A binder for the FKBP-type PPIase domain of trigger factor from Thermodesulfovibrio yellowstonii faces a mixed chemical problem. The site sets aromatic and aliphatic side chains among acids, bases and exposed backbone, so a partner must cover nonpolar surface while compensating the polar groups it takes out of water. The binder here is an antibody Fv. Every structure and binding effect described is a computational prediction, not a measurement.

Target sequence: EDLVVIDYTTDIGKEAKDYIYKLGAGPFPEDFSKAIEGKKKDETFSVTIDFPEDSIADFAGKKVNFEITIKEVKRRQNI

Starting design: VH: QVQLQQSGAELMKPGASVKISCKATGYTFTRYNMAWVKQRPGHGLEWIGEIYLRKEKQNYNEKFKGKATFTADTSSNTAYMQLSSLTSEDSAVYYCARLDVLHGLTAYWGQGTTLTVSS VL: DIQMTQTTSSLSASLGDRVTISCRASQDVEFELNWYQQKPDGTVKLLIYYGSNRLSGVPSRFSGSGSGTDYSLTISNLEQEDIATYFCQQDTDRGPTFGGGTKLEIK

Computed backbone of the complex, before any changes:
Amino acid sequence: EDLVVIDYTTDIGKEAKDYIYKLGAGPFPEDFSKAIEGKKKDETFSVTIDFPEDSIADFAGKKVNFEITIKEVKRRQNI
Amino acid sequence: QVQLQQSGAELMKPGASVKISCKATGYTFTRYNMAWVKQRPGHGLEWIGEIYLRKEKQNYNEKFKGKATFTADTSSNTAYMQLSSLTSEDSAVYYCARLDVLHGLTAYWGQGTTLTVSS
Amino acid sequence: DIQMTQTTSSLSASLGDRVTISCRASQDVEFELNWYQQKPDGTVKLLIYYGSNRLSGVPSRFSGSGSGTDYSLTISNLEQEDIATYFCQQDTDRGPTFGGGTKLEIK
């Protein structure tokens, strides 16, 4: 499974730089992983994600707009 | 409300096997991975590994390969960890923890299961 | 493996104090650093993720800081409920590891 290093900002004030996202490691919402699949380094794009009520408190039950920039695509090492 | 309820304390003899359960309520069980963590007194916390419930795949810390085995029963929303060939080194508190979809966050933990291995 | 070191294993402070708990990684963890609170009864809660993001519902007196290999958890205006052991944890592509914990007592 590949890793993707991303920057993101959101309309709820949460953001991250150089955040390591593990593709296929149990992505939900599925739309988040789908939005990233096939993207290339330095692409910037937007996606709106509906988080289920059982998400962690920061995102639970919210419709969140992400602006994402792909910083790096990595092959995952065994751990 | 997300809750992880673990099975009760276990007193075991060396060489035996034990199976610890972690019953999940308040969320869609197969949406998230389940991690297992070992805590020995004075040794902090050790990541044992995780089970990926959507695809029934396991990922083990190399240290625990051959010691720990993860399974799950999706009809009862219960994850299991079996520890084999018990020694005194296996005496610890063991936790299950739900992994968040955004990279490894364990916001929800079970209450812990104490395992004592003594002859 | 990335080794996480919390040099202070225990610490005593007074109600109302500000304390800082340090965590050092054996290599750069690029903000992939979380802080957990374990209460005396064994209950574990996530406090801070990605170096400084406070999880919703965590009191504002908790804050995380740092970068690279050096991270800190600061608790201001200590309250009785803050009696706990605090763990840092890295979660990079090298697999997760935890610090040894810092036990906080209120004197």

Residues are numbered sequentially along each chain, not by an antibody scheme.

The first variant makes the heavy-chain swaps R31G, N33T and Y52D. R31 lies against target F28 and P52 and forms a salt bridge with target D54, N33 hydrogen-bonds to the backbone of target A25, and Y52 covers target G26. The predicted verdict is destabilizing for binding, and no reliable pose emerges. Losing the arginine's contacts is a plausible cause, though the swaps are not separated.

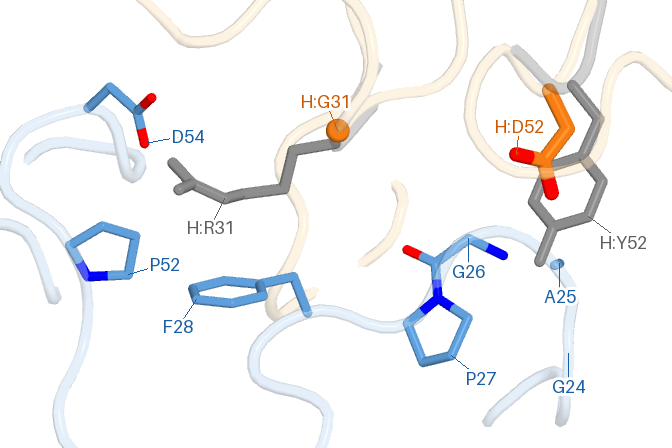
Heavy-chain R31G and Y52D are overlaid on the earlier pose near target G26, F28, P52 and D54, with old side chains gray, new ones orange and target residues blue. In every panel, a dashed line is a polar contact in that particular model; the text follows the consensus of the predictions, so the two can differ.

The next variant pairs heavy-chain Y52D with H103F. Y52 covers target G26, while H103 rests on target Y19 and bonds to it through the backbone. Applied to the running best, the pair is predicted to favor binding, and both swaps are kept. F103 retains the backbone bond but settles among target F51, I56 and F59, while D52 only grazes target G26. The likely gain is a nonpolar ring meeting a nonpolar cluster, although neither swap is tested alone.

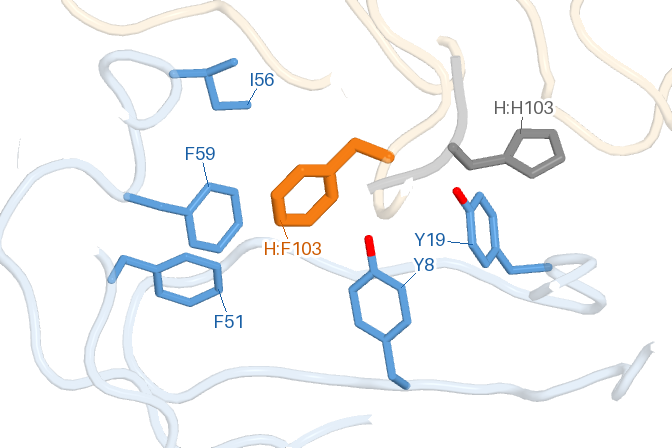
Heavy-chain H103F is overlaid on the new pose among target Y8, Y19, F51, I56 and F59.

Heavy-chain Y32T, R54K and L102M come next. Y32 hydrogen-bonds to target D54, R54 leans on target P27, and L102 sits among target Y21, P29, F32 and F51. The variant is expected to lose much affinity. Its placement is uncertain, but threonine may fall short of the aspartate, and flexible methionine may fit the leucine's pocket less well.

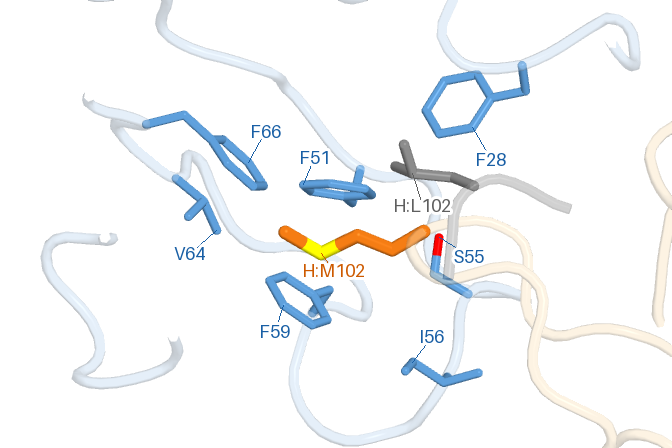
Heavy-chain L102M is overlaid on the earlier pose near target F28, F51, F59 and F66.

Heavy-chain R54L and F103W are combined with light-chain N53D. R54 touches target P27, F103 occupies the cluster around target F51, and N53 brushes target K14 and E15. In the model, these swaps likely disfavor complex formation. No dependable structure shows why, though the larger indole may crowd the cluster and the new carboxylate may repel target E15.

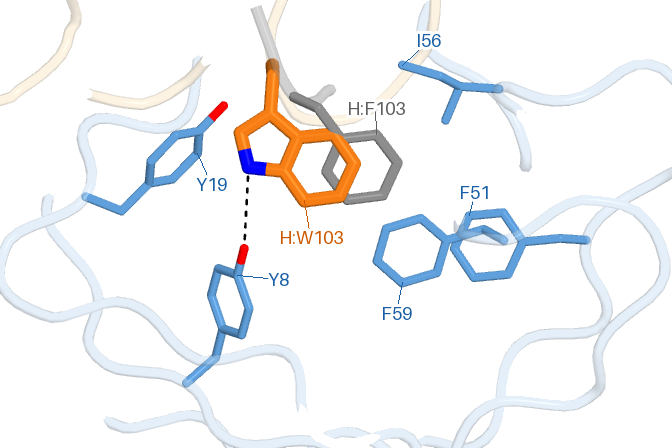
Heavy-chain F103W is shown with target Y8, Y19, F51, I56 and F59.

Another variant joins heavy-chain R31F and L102V to light-chain N53I. R31 pairs with target D54, L102 fills its hydrophobic pocket, and N53 lies loosely by target K14 and E15. Predicted association is strongly disfavored relative to the running best. The new contacts are unresolved, but phenylalanine cannot form a salt bridge, and the shorter valine may leave the pocket underfilled.

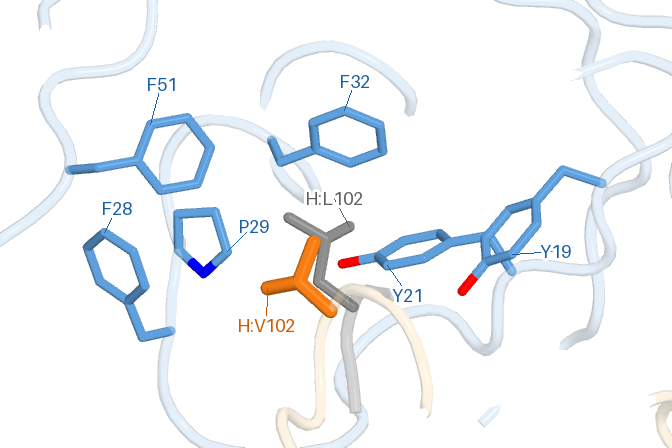
Heavy-chain L102V is overlaid on the earlier pose among target Y21, P29, F32 and F51.

Heavy-chain Y32E and R98Q accompany light-chain R54I. Both heavy-chain residues hydrogen-bond to target D54, and the backbone of light-chain R54 bonds to target K14. The computed verdict is strongly destabilizing for binding, with no settled pose. Altering both partners of target D54 while placing a negative charge beside it is a plausible cause.

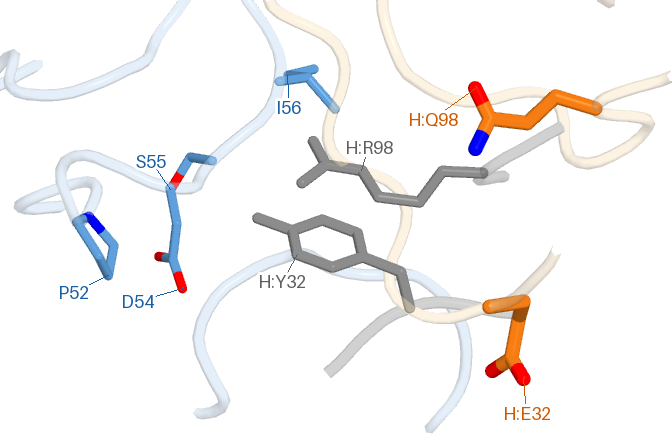
Heavy-chain Y32E and R98Q are shown with target P52, D54, S55 and I56.

Heavy-chain T28D is tried with light-chain E30S and E32Q. T28 bonds through its backbone to target D54, E30 sits near the like charge of target D18, and E32 rests on target Y19. Applied to the running best, the set is predicted to favor binding strongly, and all three swaps are carried forward. Light-chain S30 now hydrogen-bonds to target D18, and Q32 to the backbone of target K17 and D18, while heavy-chain D28 keeps the old backbone bond. Replacing acids with neutral hydrogen-bond donors probably turns repulsion into attraction.

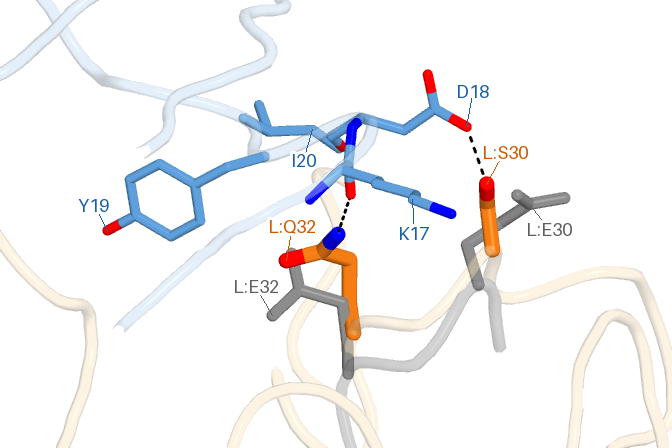
Light-chain E32Q and E30S are shown with target K17, D18, Y19 and I20.

Heavy-chain R31V and N33W come with light-chain Y50V. R31 contacts target F28, P52 and D54, N33 at this stage skims target P27, and Y50 lies on target A16 and Y19. The variant is expected to lose affinity by a wide margin. W33 spreads over target A25, G26 and P27 and V50 keeps the tyrosine's neighbors, but V31 retains only target F28. The added packing apparently cannot offset the lost salt bridge, the smaller light-chain side chain, or both.

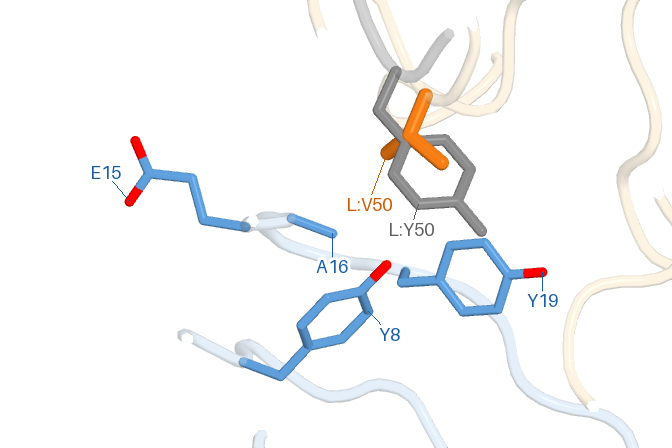
Light-chain Y50V is shown with target Y8, E15, A16 and Y19.

Heavy-chain F103W returns, now with light-chain Y50F and N53K. F103 contacts target F51, I56 and F59, Y50 contacts target A16 and Y19, and N53 bonds to the backbone of target E15. As modelled, the swaps likely disfavor complex formation severely. W103 hydrogen-bonds to target Y8 and reaches target K14 and F66, but leaves I56. F50 shifts to target K14 and F59, and K53 loses the backbone bond. Since both tryptophan variants fare poorly, the indole may be too bulky despite its new contacts, though it is never tested alone.

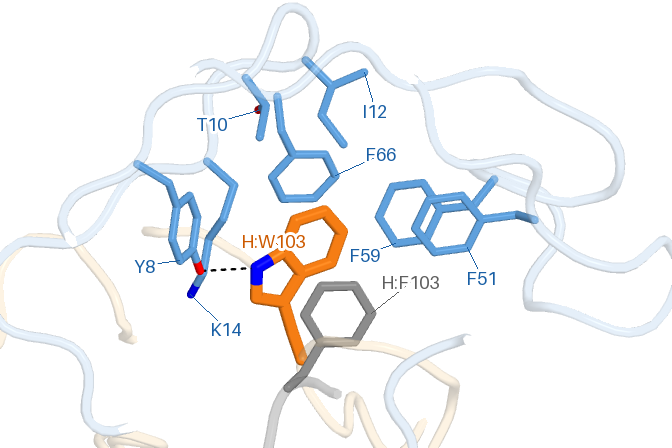
Heavy-chain F103W is shown with target Y8, K14, F51, F59 and F66.

Heavy-chain D28T, a reversion, is combined with heavy-chain V101H and light-chain T92P. D28 bonds through its backbone to target D54, V101 lies on target A25 and G26, and T92 hardly reaches target I20. Predicted association is favored over the running best, which this variant replaces. H101 keeps the valine's contacts and adds a hydrogen bond to the backbone of target A25, while the P92 backbone bonds to target K22. Heavy-chain R31 also gains a backbone bond to target F28. Together these seem to outweigh the bonds lost at heavy-chain T28, light-chain S30 and elsewhere.

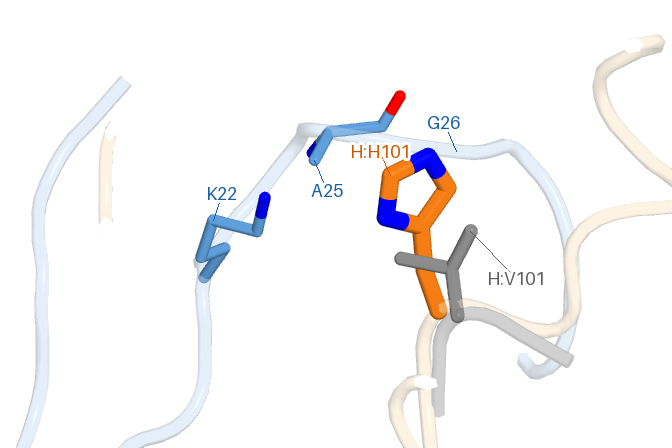
Heavy-chain V101H is shown with target K22, A25 and G26.

Heavy-chain L102P is joined by light-chain D91N and D93L. L102 occupies its pocket, while D91 and D93 form salt bridges with target K22 and R76, respectively. The predicted verdict is sharply destabilizing for binding. P102 no longer reaches target F51, N91 only brushes target Y19, and L93 moves onto target I20. Both the lost charge pairs and the emptier pocket may contribute.

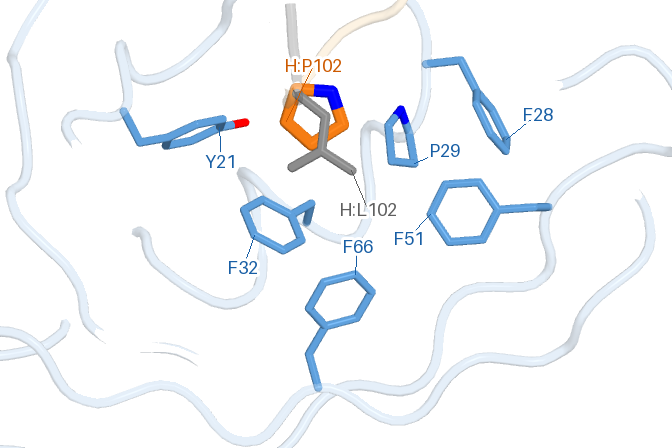
Heavy-chain L102P is shown with target Y21, P29, F32 and F51.

A related variant combines heavy-chain E56G and L102P with light-chain D93L. E56 has no lasting contact, L102 sits in its pocket, and D93 engages target L3 and R76. Applied to the running best, the set strongly disfavors modelled binding. G56 stays out of contact, P102 again misses target F51, and L93 makes only glancing contacts. Keeping light-chain D91 is thus no rescue, which casts suspicion on the two shared swaps.

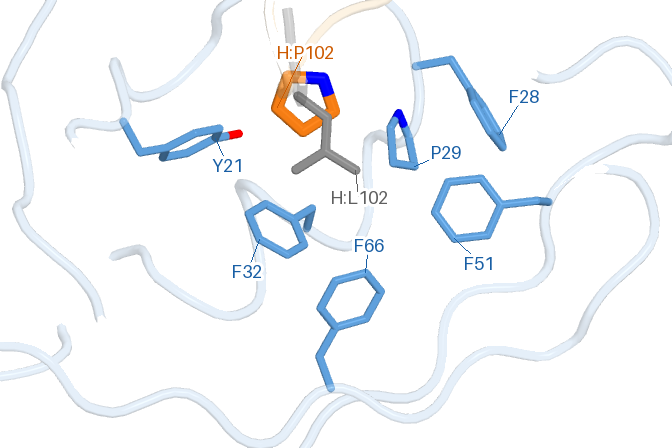
Heavy-chain L102P is shown amid target Y21, F28, P29, F32, F51 and F66.

Heavy-chain N33L, R98N and L105Y follow. N33 and R98 bond to the backbone of target A25 and D54, respectively, and L105 touches target I56. The variant is expected to lose a great deal of affinity. Its pose is unresolved, but leucine's side chain cannot hydrogen-bond, asparagine lacks arginine's reach, and tyrosine may crowd target I56.

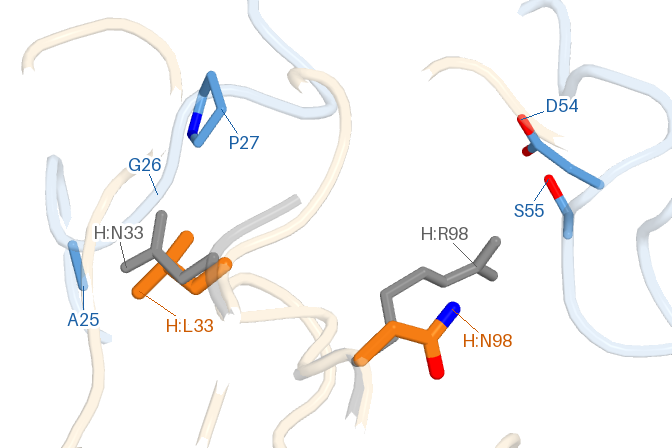
Heavy-chain N33L and R98N are overlaid on the earlier pose near target A25, G26, D54 and S55.

Heavy-chain T30Y and R31Y are tried with light-chain Y49K. T30 skims target P27, and R31 holds target F28, P52 and D54. Y49, a framework residue, lies against target I56 and F59 and hydrogen-bonds to target D58. By the prediction, these swaps likely disfavor complex formation heavily. No trustworthy pose results, though removing a salt bridge and a well-placed aromatic ring could account for the loss.

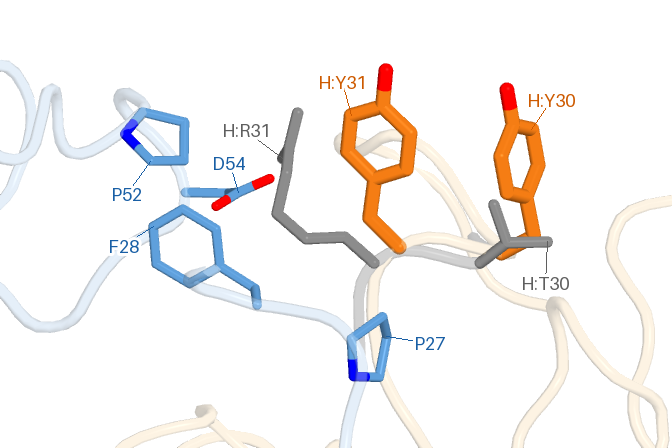
Heavy-chain R31Y and T30Y are overlaid on the earlier pose near target P27, F28, P52 and D54.

In heavy-chain M34I and A107G, the methionine has no persistent target contact and the alanine just reaches target I56. Computed association is greatly disfavored relative to the running best. Neither new residue engages the target, and light-chain Y49 loses touch with target F59. The contacts do not explain so large an effect, though altered support for the loops is possible.

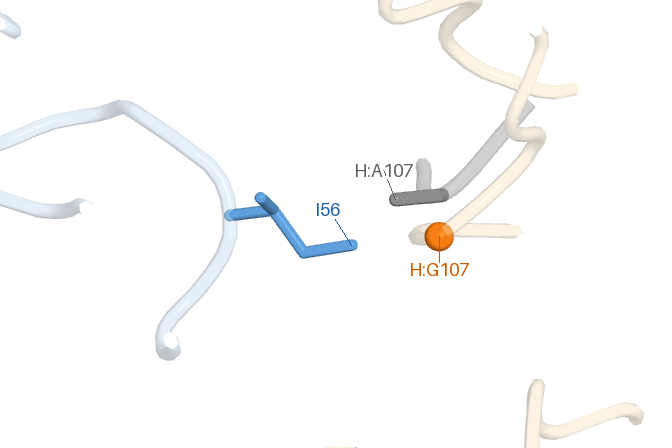
Heavy-chain A107G is shown with target I56.

Heavy-chain N33Q is paired with light-chain R54V. N33 bonds to the backbone of target A25, and R54 grazes target D58. The predicted verdict is strongly destabilizing for binding. Q33 makes no stable contact, although V54 gains a backbone bond to target K14. Heavy-chain R31 also loses its backbone bond to target F28. The longer amide may miss the geometry that asparagine meets, but the light-chain swap could share the cost.

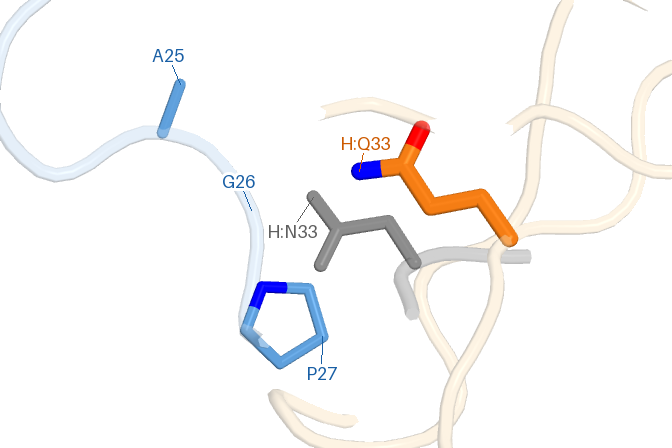
Heavy-chain N33Q is shown with target A25, G26 and P27.

The overall best carries heavy-chain Y52D, V101H and H103F with light-chain E30S, E32Q and T92P. It is predicted to bind far better than the start, with a confidently modelled interface.

Final design: VH: QVQLQQSGAELMKPGASVKISCKATGYTFTRYNMAWVKQRPGHGLEWIGEIDLRKEKQNYNEKFKGKATFTADTSSNTAYMQLSSLTSEDSAVYYCARLDHLFGLTAYWGQGTTLTVSS VL: DIQMTQTTSSLSASLGDRVTISCRASQDVSFQLNWYQQKPDGTVKLLIYYGSNRLSGVPSRFSGSGSGTDYSLTISNLEQEDIATYFCQQDPDRGPTFGGGTKLEIK

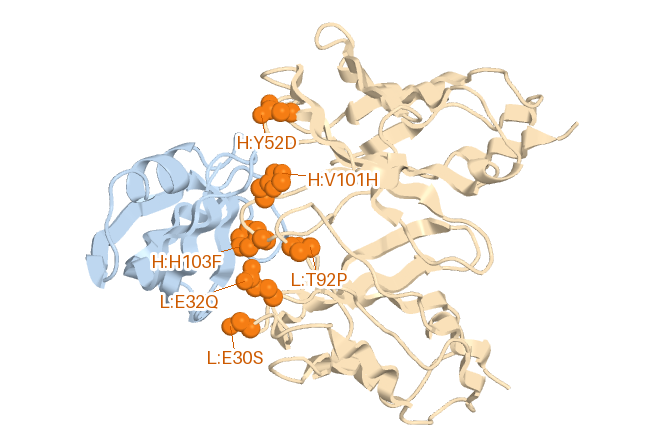
The final complex is shown with the target pale blue, the binder pale orange and side chains that differ from the start as orange spheres.

The predictions favor a hydrophobic center of the right size: heavy-chain L102 against target Y21, P29, F32 and F51, and heavy-chain F103 against target F51, I56 and F59, both bonded through the backbone to target Y19. Around it they favor matched polar partners. Heavy-chain R31, Y32 and R98 surround target D54, while heavy-chain N33 and H101 bond to the backbone of target A25. Light-chain D91 and D93 supply acids for target K22 and R76, and light-chain Y49 and Y50 combine aromatic packing with hydrogen bonds. Near target D18, neutral polar residues are preferred to acids at light-chain positions 30 and 32.

The predictions argue against replacing heavy-chain R31, N33 or L102, enlarging heavy-chain F103, placing an acidic side chain against target D54, or removing the light-chain salt bridges. Even residues with little target contact cannot be assumed free to change. Because the swaps come in groups, each single-position preference remains an inference.